# Designing a minibinder against a response regulator receiver protein

A phenylalanine in a loop, set between a lysine-proline pair and an arginine-proline pair, is the landmark of this site on the response regulator receiver protein from Anaerohalosphaera lusitana. Beside it runs a helix with a largely nonpolar face. Every structure and binding effect described here is a computational prediction, not a measurement.

The target sequence, which may be one domain of the protein: MDQMKDSDMSNNILIVDDSVLMRAALKRTIDMVDLEIGSVFEAGDGEEALAVIEKERVDLILSDLNMPNIGGVELVEKLKHDERYAQIPIVVISTESSEVRVEDLMEQGVSDFLHKPFRPNEFRDVLIKNLGVCHGNS

The starting binder, a helical design of 68 residues: SLEEESRRLFSEADIRELARLLLQENPEATDEAGIRRAFRTFSQSIAAFRSERFSRLPIRFALEELAQ

The two are predicted to dock like this:
Amino acid sequence: MDQMKDSDMSNNILIVDDSVLMRAALKRTIDMVDLEIGSVFEAGDGEEALAVIEKERVDLILSDLNMPNIGGVELVEKLKHDERYAQIPIVVISTESSEVRVEDLMEQGVSDFLHKPFRPNEFRDVLIKNLGVCHGNS
Amino acid sequence: SLEEESRRLFSEADIRELARLLLQENPEATDEAGIRRAFRTFSQSIAAFRSERFSRLPIRFALEELAQ
């Protein structure tokens, strides 16, 4: 069986949430789910997220919905209408319970929802599903 | 269990850092009641924050931080 080398993959994550505390908690959770993750970038709103995406390689976006300036819904819309970034999977982390609103976002191209409060196994499964995670030669 | 999950995900050092950030984001939290209110809102995000360990350690560490 052919094995992929570590250098063939990049698993860079962008966390978009207006709370420094929440971003720190997510970063600790990413560290602990035992996956080969590259850089973890941060943004406090959708506008900052767009700036990061223009200068860094981002393979997955974890975004809250409710943020100042450009919120998560607007961020999804902007990214999915830009051919350069439309392929980046976006996972929304939210307390949102409206099936209609969730379905609307999925139709707009959101890759997955992670419902708060979430368990580490749920978080790990979402990362694996939305990243081409490589269990390479380590 | 939530307790095992909490220990696996977050060391005491991690919890101290979370407590420090909690105070930074909530400057009005100057006593235990205020700290508990600030943490209650945050604790609804990750299931491990509902553990007994997280009902006590962040509050204790935040109080220790304020006393310095």

The target's helix presents Val20, Leu21, Met22, Ala24, Ala25, Arg28, Thr29 and Met32, and the binder starts with leucines, phenylalanines and an isoleucine along it. The loop after the binder's helix 3 runs alongside the landmark, target Phe118. All substitutions are in the binder, and each step is compared with the baseline, meaning the best design so far.

## The nonpolar face and the binder's loop after helix 3

Step 1 is L9I+F42L+I46D, and computed binding goes down sharply. In the baseline, binder Leu9 touches target Met32 and Pro120, binder Phe42 covers target Leu21, Met22 and Ala25, and binder Ile46 lies against target Ala25 and Phe118. The variant has no reliable placement on the target, so its contacts are unknown. Burying an aspartate against nonpolar groups is a plausible cost, but the three substitutions cannot be separated.

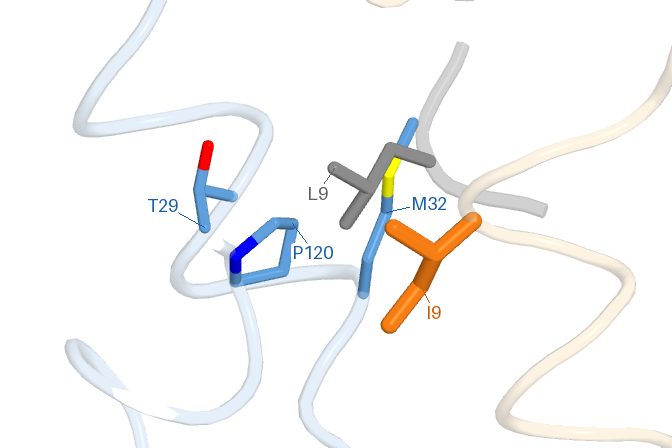
L9I near target Thr29, Met32 and Pro120, with the old side chain in gray, the new one in orange and the target's residues in blue. These views use one predicted model apiece and draw its polar contacts as dashes; the text goes by what most predictions agree on, which may be fewer bonds.

Step 2, S51A, leaves computed binding about where it was. Neither serine nor alanine at this binder loop position keeps up a contact with the target. Elsewhere, binder Glu25 loses its hydrogen bond to the backbone of target Leu21, at no evident cost. The baseline keeps Ser51.

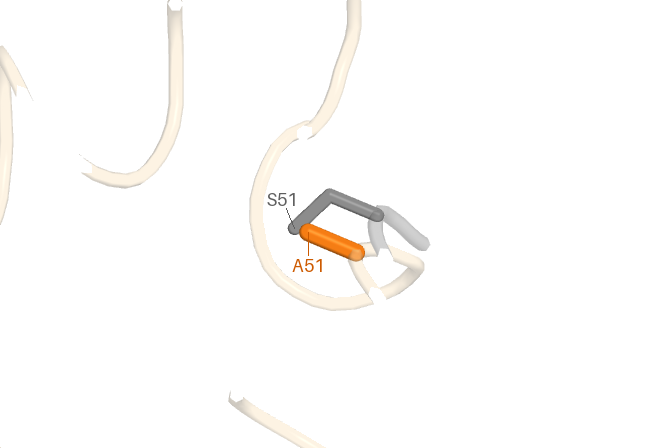
S51A, with no target residue near enough to be drawn.

With A48P+F49L+E52R in step 3, the modelled interface improves. Binder Pro48 rests on target Pro120, where alanine had no lasting contact. Binder Leu49 gives up the phenylalanine's contact with target Ala25, and position 52 stays off the interface. Binder Arg8, Leu9 and Phe10 also gain packing on target Met32, Thr29 and Ala25, respectively, while binder Glu5 leaves target Pro120. Proline may both stiffen the loop and supply a nonpolar surface, though the gain belongs to the set. All three substitutions enter the baseline.

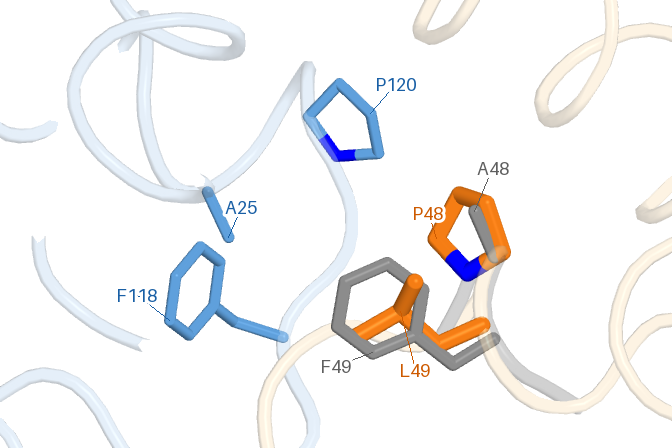
A48P and F49L with target Ala25, Phe118 and Pro120.

In step 4, L22F+S45P is predicted to bind far worse, and no dependable complex emerges. Binder Leu22 had packed on target Leu21. Binder Ser45 had touched target Met22 and Lys116 and formed a main-chain hydrogen bond with target Phe118. Proline has no amide hydrogen and restricts the backbone, so it could distort this end of helix 3. The bulkier phenylalanine might equally crowd target Leu21.

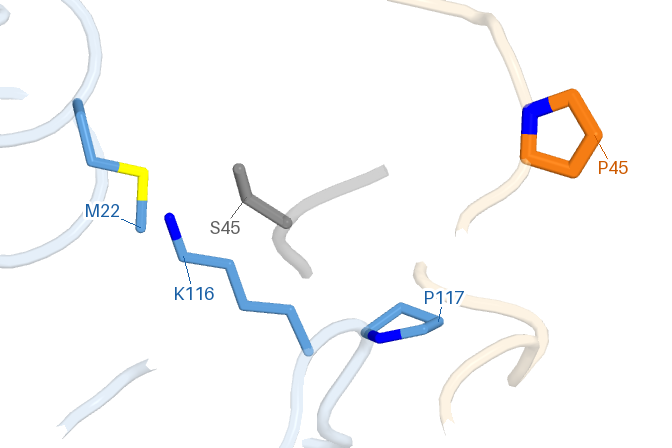
S45P, laid onto the earlier design's pose, near target Met22, Lys116 and Pro117.

Step 5 brings L18R+Q44P+I46F, which underperforms badly in silico. Before the change, binder Leu18 lies on target Leu21, binder Gln44 only grazes target Lys116 and Pro117, and binder Ile46 meets target Ala25 and Phe118. Afterwards the binding position is too uncertain to read. A charge on a nonpolar patch, a proline within a helix and a ring in an isoleucine's space are all possible causes.

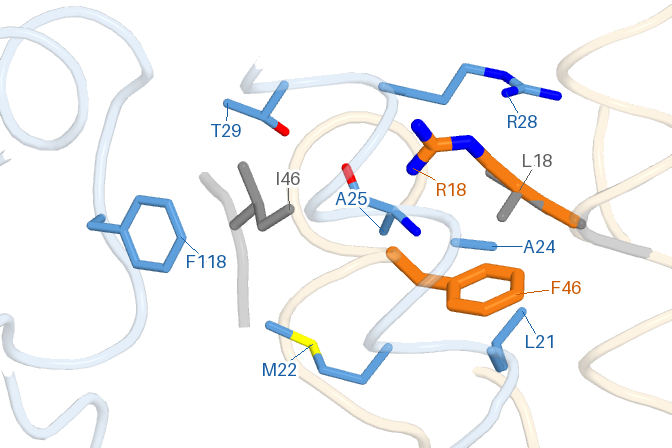
I46F and L18R, overlaid on the earlier pose, with target residues including Leu21, Ala25, Arg28 and Phe118.

## Helix 1 and the polar edges of the site

Computed binding goes up in step 6 with L2D+S55A. Binder Leu2 only brushed target Arg119, whereas Asp2 forms a salt bridge with it. Position 55, in binder helix 4, has no persistent target contact either way. Binder Glu5 regains target Pro120, and binder Ile46 adds packing on target Met22. Pairing opposite charges is the likeliest explanation, and aspartate also tends to stabilize the start of a helix. Both substitutions are carried forward.

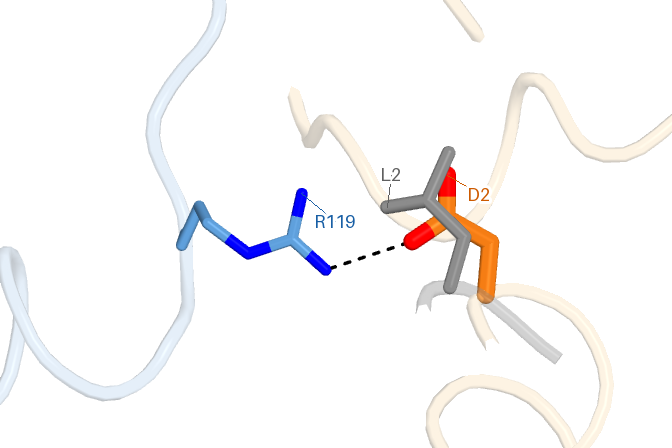
L2D beside target Arg119.

Step 7 is L18R+E25L, and the modelled interface deteriorates severely, leaving no trustworthy arrangement of the two chains. Binder Leu18 had touched target Leu21. Binder Glu25 had packed against target Ser19, Val20 and Leu21, hydrogen bonding to the serine and to the backbone of the other two. A carboxylate suits the exposed amides at the start of a helix, and a leucine side chain cannot accept those bonds. L18R also appeared in step 5, however, so the loss cannot be assigned to E25L alone.

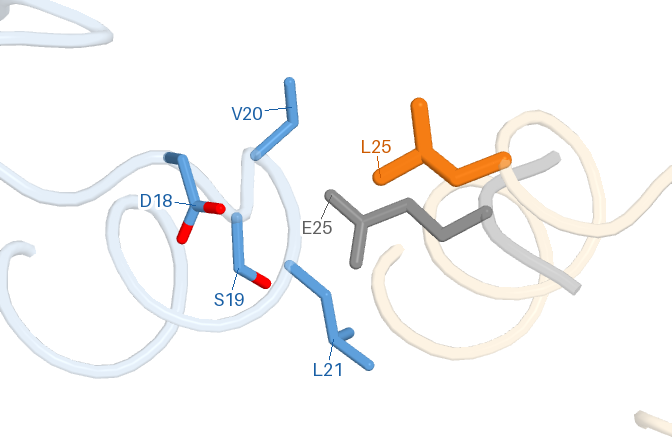
E25L, placed on the earlier design's pose, with target Asp18, Ser19, Val20 and Leu21.

S6A, in step 8, outperforms the baseline in silico and is kept. Binder position 6 has no stable target contact as either residue, so contacts do not explain the gain. Alanine favors helices more than serine does and may steady helix 1, which carries binder Asp2, Glu5, Arg8 and Leu9.

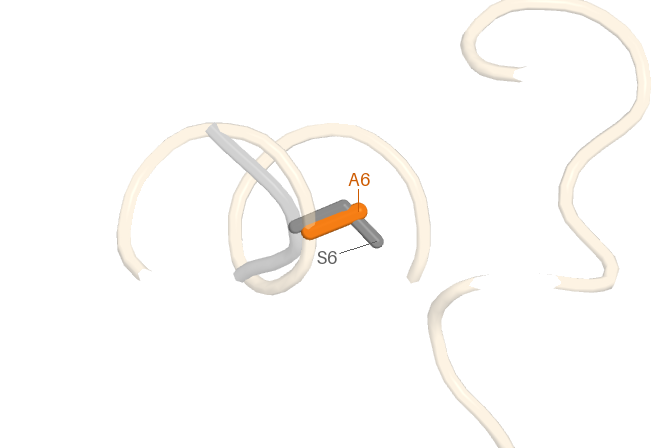
S6A, which has no target residue close enough to show.

Step 9 applies S51A to the current baseline, and computed binding goes down steeply. Binder Ser51 still has no regular target contact, yet the variant cannot be placed with confidence. Contacts do not explain why this differs from the neutral result in step 2. The effect may depend on the substitutions acquired since, or reflect variability in the prediction.

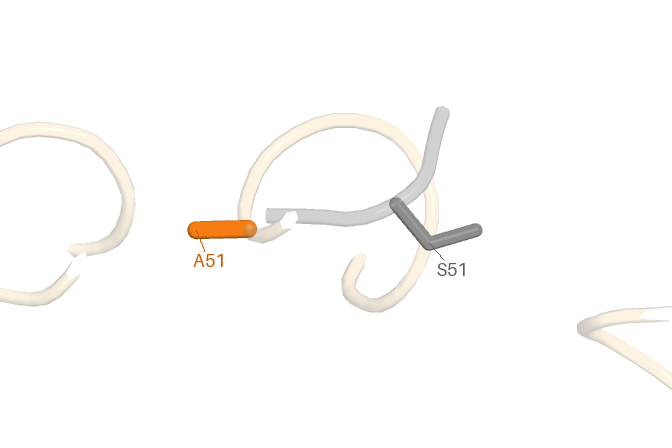
S51A superposed on the earlier pose, with no target residue within drawing range.

In step 10, D2Y is predicted to bind worse. Binder Tyr2 packs against target Arg119 and hydrogen bonds to it, but the aspartate's salt bridge is gone. A neutral partner, even one in close contact, appears to suit this arginine less than a negative one. Asp2 stays.

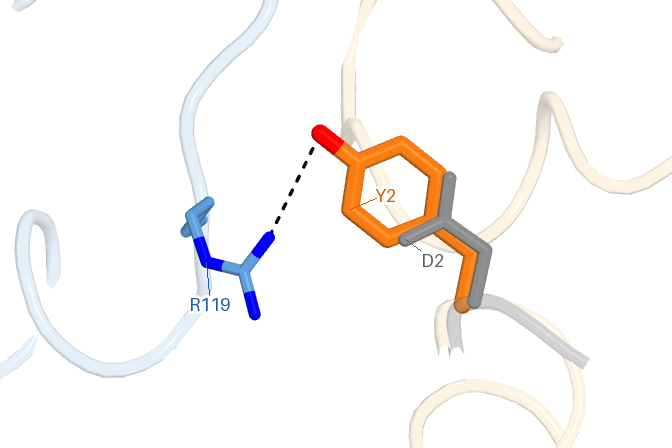
D2Y next to target Arg119.

## Around target Phe118, Arg119 and the neighboring helix

The modelled interface deteriorates with A47P in step 11. Binder Ala47 formed a main-chain hydrogen bond with target Phe118 and touched target Arg119. Pro47 packs on target Pro117, Phe118 and Arg119 but loses the hydrogen bond, as expected for a residue without an amide hydrogen. Binder Ile46 also trades target Ala25 for Pro120, and binder Arg50 leaves target Pro117. The backbone pairing seems worth more than the added packing, and Ala47 remains.

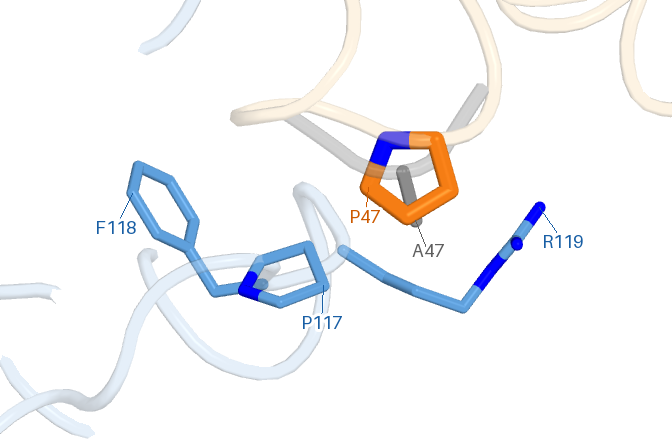
A47P against target Pro117, Phe118 and Arg119.

Step 12, F10S, is predicted to bind much worse. Binder Phe10, in the loop after helix 1, lay against target Ala25 and Arg28, and with serine there is no convincing bound pose. A large ring can reach a small alanine and cover the flank of an arginine, which serine is too short and polar to do. As this substitution comes alone, it is direct evidence that position 10 matters, though the ring may also support the binder's own fold.

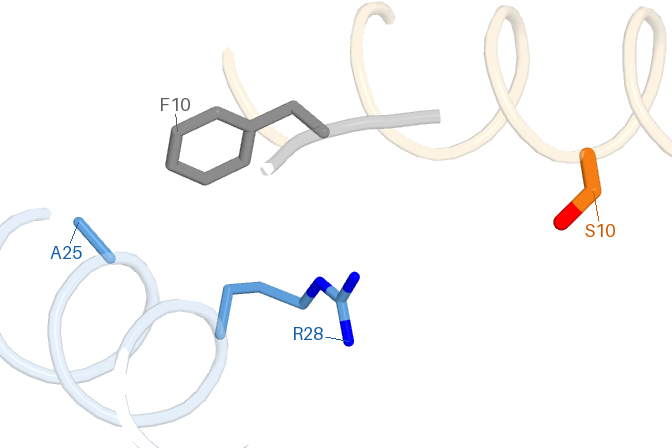
F10S, set onto the earlier design's pose, near target Ala25 and Arg28.

D2L restores the original leucine in step 13, and computed binding goes down. The salt bridge to target Arg119 shrinks to a glancing touch, binder Glu5 loses target Pro120, and binder Ser45 loses target Lys116. Since Ala55 is still present, this isolates a contribution from Asp2 that step 6 could not. Aspartate outperforms both leucine and tyrosine in silico and is retained.

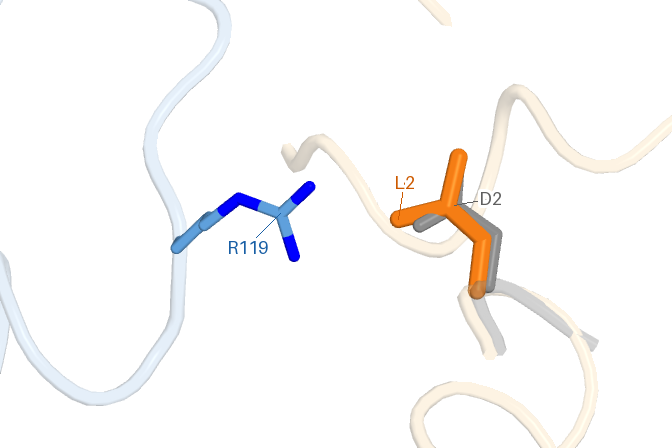
D2L alongside target Arg119.

Step 14 is L21A, which underperforms by a wide margin in silico. The binder's Leu21 packed on the target's Val20 and Leu21, while the shorter alanine reaches only the leucine. Binder Asp14 also stops packing on target Arg28. The loss suggests that helix 2 needs a full-sized nonpolar side chain here to cover this end of the target's helix.

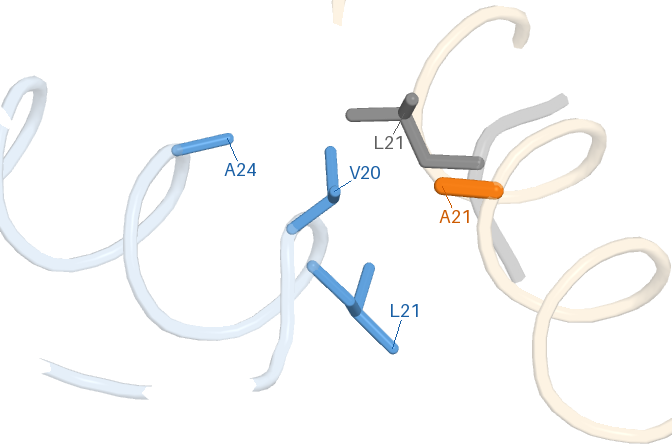
Binder L21A with target Val20, Leu21 and Ala24.

For L21R+F42L+A47G in step 15, the modelled interface deteriorates greatly, and the binder finds no well-defined position. Binder Leu21 had covered target Val20 and Leu21, binder Phe42 had covered target Leu21, Met22 and Ala25, and binder Ala47 had paired with target Phe118. Arginine brings charge to a nonpolar spot, leucine is smaller than the ring it replaces, and glycine loosens the loop. Any of them could contribute.

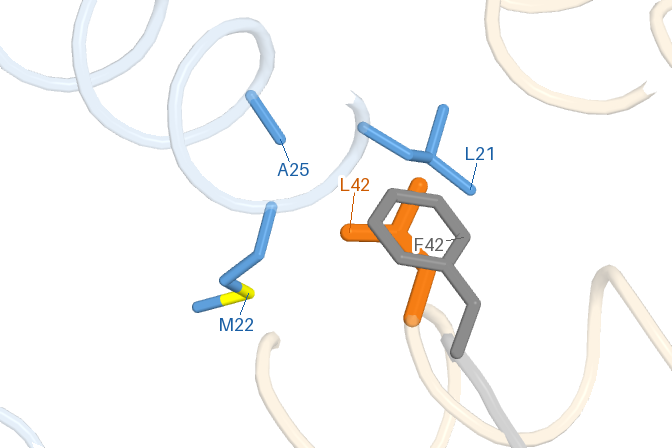
F42L near target Leu21, Met22 and Ala25.

## Helices 3 and 4 and the nearby loops

Step 16, P58F, is predicted to bind better and becomes the baseline. Binder position 58 lies in helix 4 and has no sustained target contact as either residue. Elsewhere, binder Leu9 gains packing on target Arg28 and binder Leu18 on target Ala24, while binder Phe42 loses target Met22. The effect looks indirect: replacing the proline may regularize helix 4, or the ring may help pack the binder.

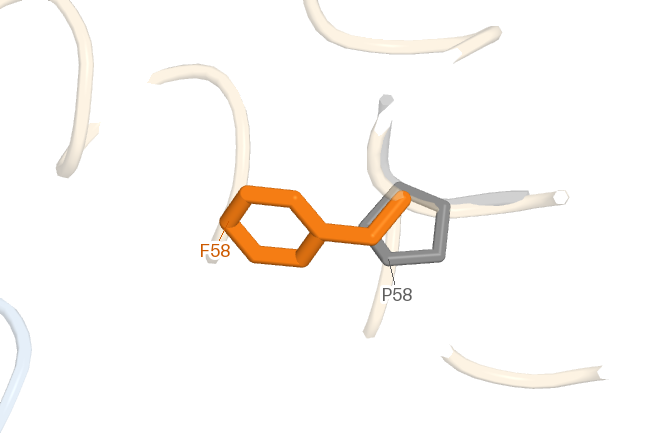
P58F, with no target residue close enough to appear.

Computed binding goes down markedly with F42L+S45I in step 17. Binder Leu42 touches target Leu21 and Met22, where phenylalanine touched Leu21 and Ala25. Binder Ile45 keeps the serine's contact with target Met22 and its backbone bond to Phe118, and adds packing on target Lys116 and Phe118. Meanwhile binder Leu9 stops packing on target Arg28, and binder Ile46 on target Met22. The bulkier residue at 45 may displace its neighbors, or the ring at 42 may be missed. Every variant with F42L fares poorly, but none tests it alone.

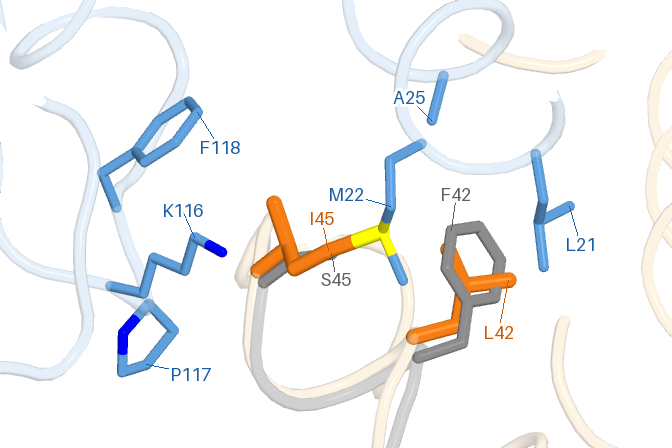
S45I and F42L among target Leu21, Met22, Ala25, Lys116, Pro117 and Phe118.

In step 18, T30K+I46G is predicted to bind far worse. Binder position 30 stays clear of the target. Binder Ile46 had packed on target Met22, Ala25 and Phe118, whereas glycine only skims target Pro117 and Phe118. Binder Ser45 loses its backbone bond to target Phe118, binder Leu9 its backbone hydrogen bond to target Arg28, and binder Arg8 its contact with target Met32. Removing the side chain that links the target's helix and loop is the likelier cause, although T30K is not excluded.

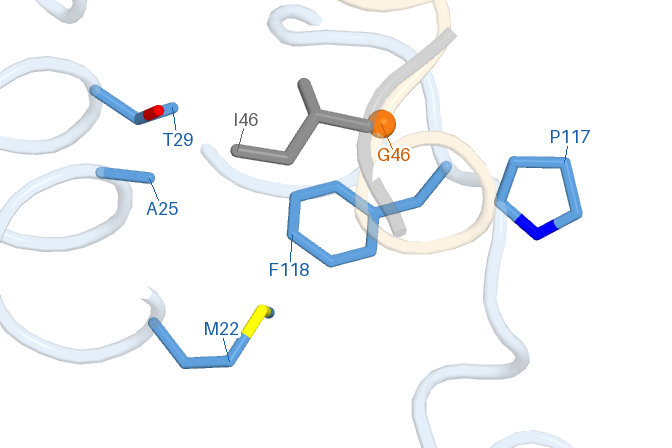
I46G with target Met22, Ala25, Thr29, Pro117 and Phe118.

## What this target wants from a binder

The best design is the baseline from step 16, carrying L2D+S6A+A48P+F49L+E52R+S55A+P58F. It is predicted to bind far better than the starting binder, with a confidently modelled interface.

Its sequence: SDEEEARRLFSEADIRELARLLLQENPEATDEAGIRRAFRTFSQSIAPLRSRRFARLFIRFALEELAQ

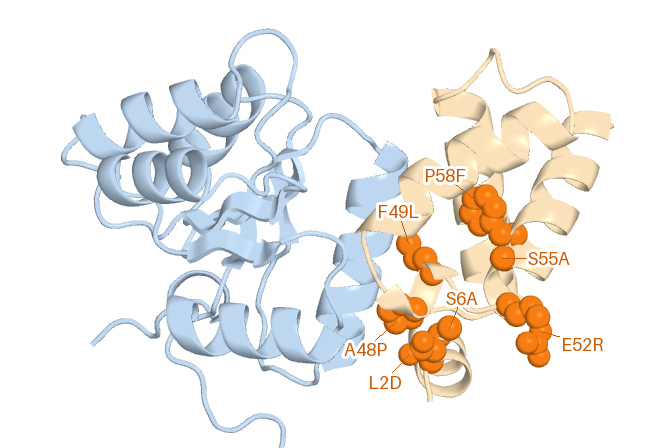
The whole final complex, with the target in pale blue, the binder in pale orange and the side chains that differ from the start as orange spheres.

The predictions favor substantial nonpolar side chains along the target's helix. The clearest cases are binder Phe10 on target Ala25 and Arg28, and binder Leu21 on target Val20 and Leu21. Binder Leu9, Leu18, Leu22, Phe42 and Ile46 complete this surface, though they were changed only in combinations. At position 46, isoleucine looks the safest choice, since variants with aspartate, phenylalanine or glycine all fare much worse.

Along the target's loop, the predictions favor backbone pairing from binder Ser45 and Ala47 to target Phe118, with binder Pro48 resting on target Pro120. Around the rim they favor acidic side chains: binder Asp2 and Glu5 for target Arg119, Asp14 for target Arg28, and Glu25 for target Ser19 and the adjacent backbone. Of these, only Asp2 is tested on its own. Away from the interface, Ala6 and Phe58 each raise computed binding, possibly by supporting the binder's fold.

The predictions argue against shrinking the side chains at binder positions 10 and 21, giving up the charge at 2, or placing proline at 47. More tentatively, they discourage charges on the nonpolar face, prolines in helix 3, and replacing Ser51 in the improved design.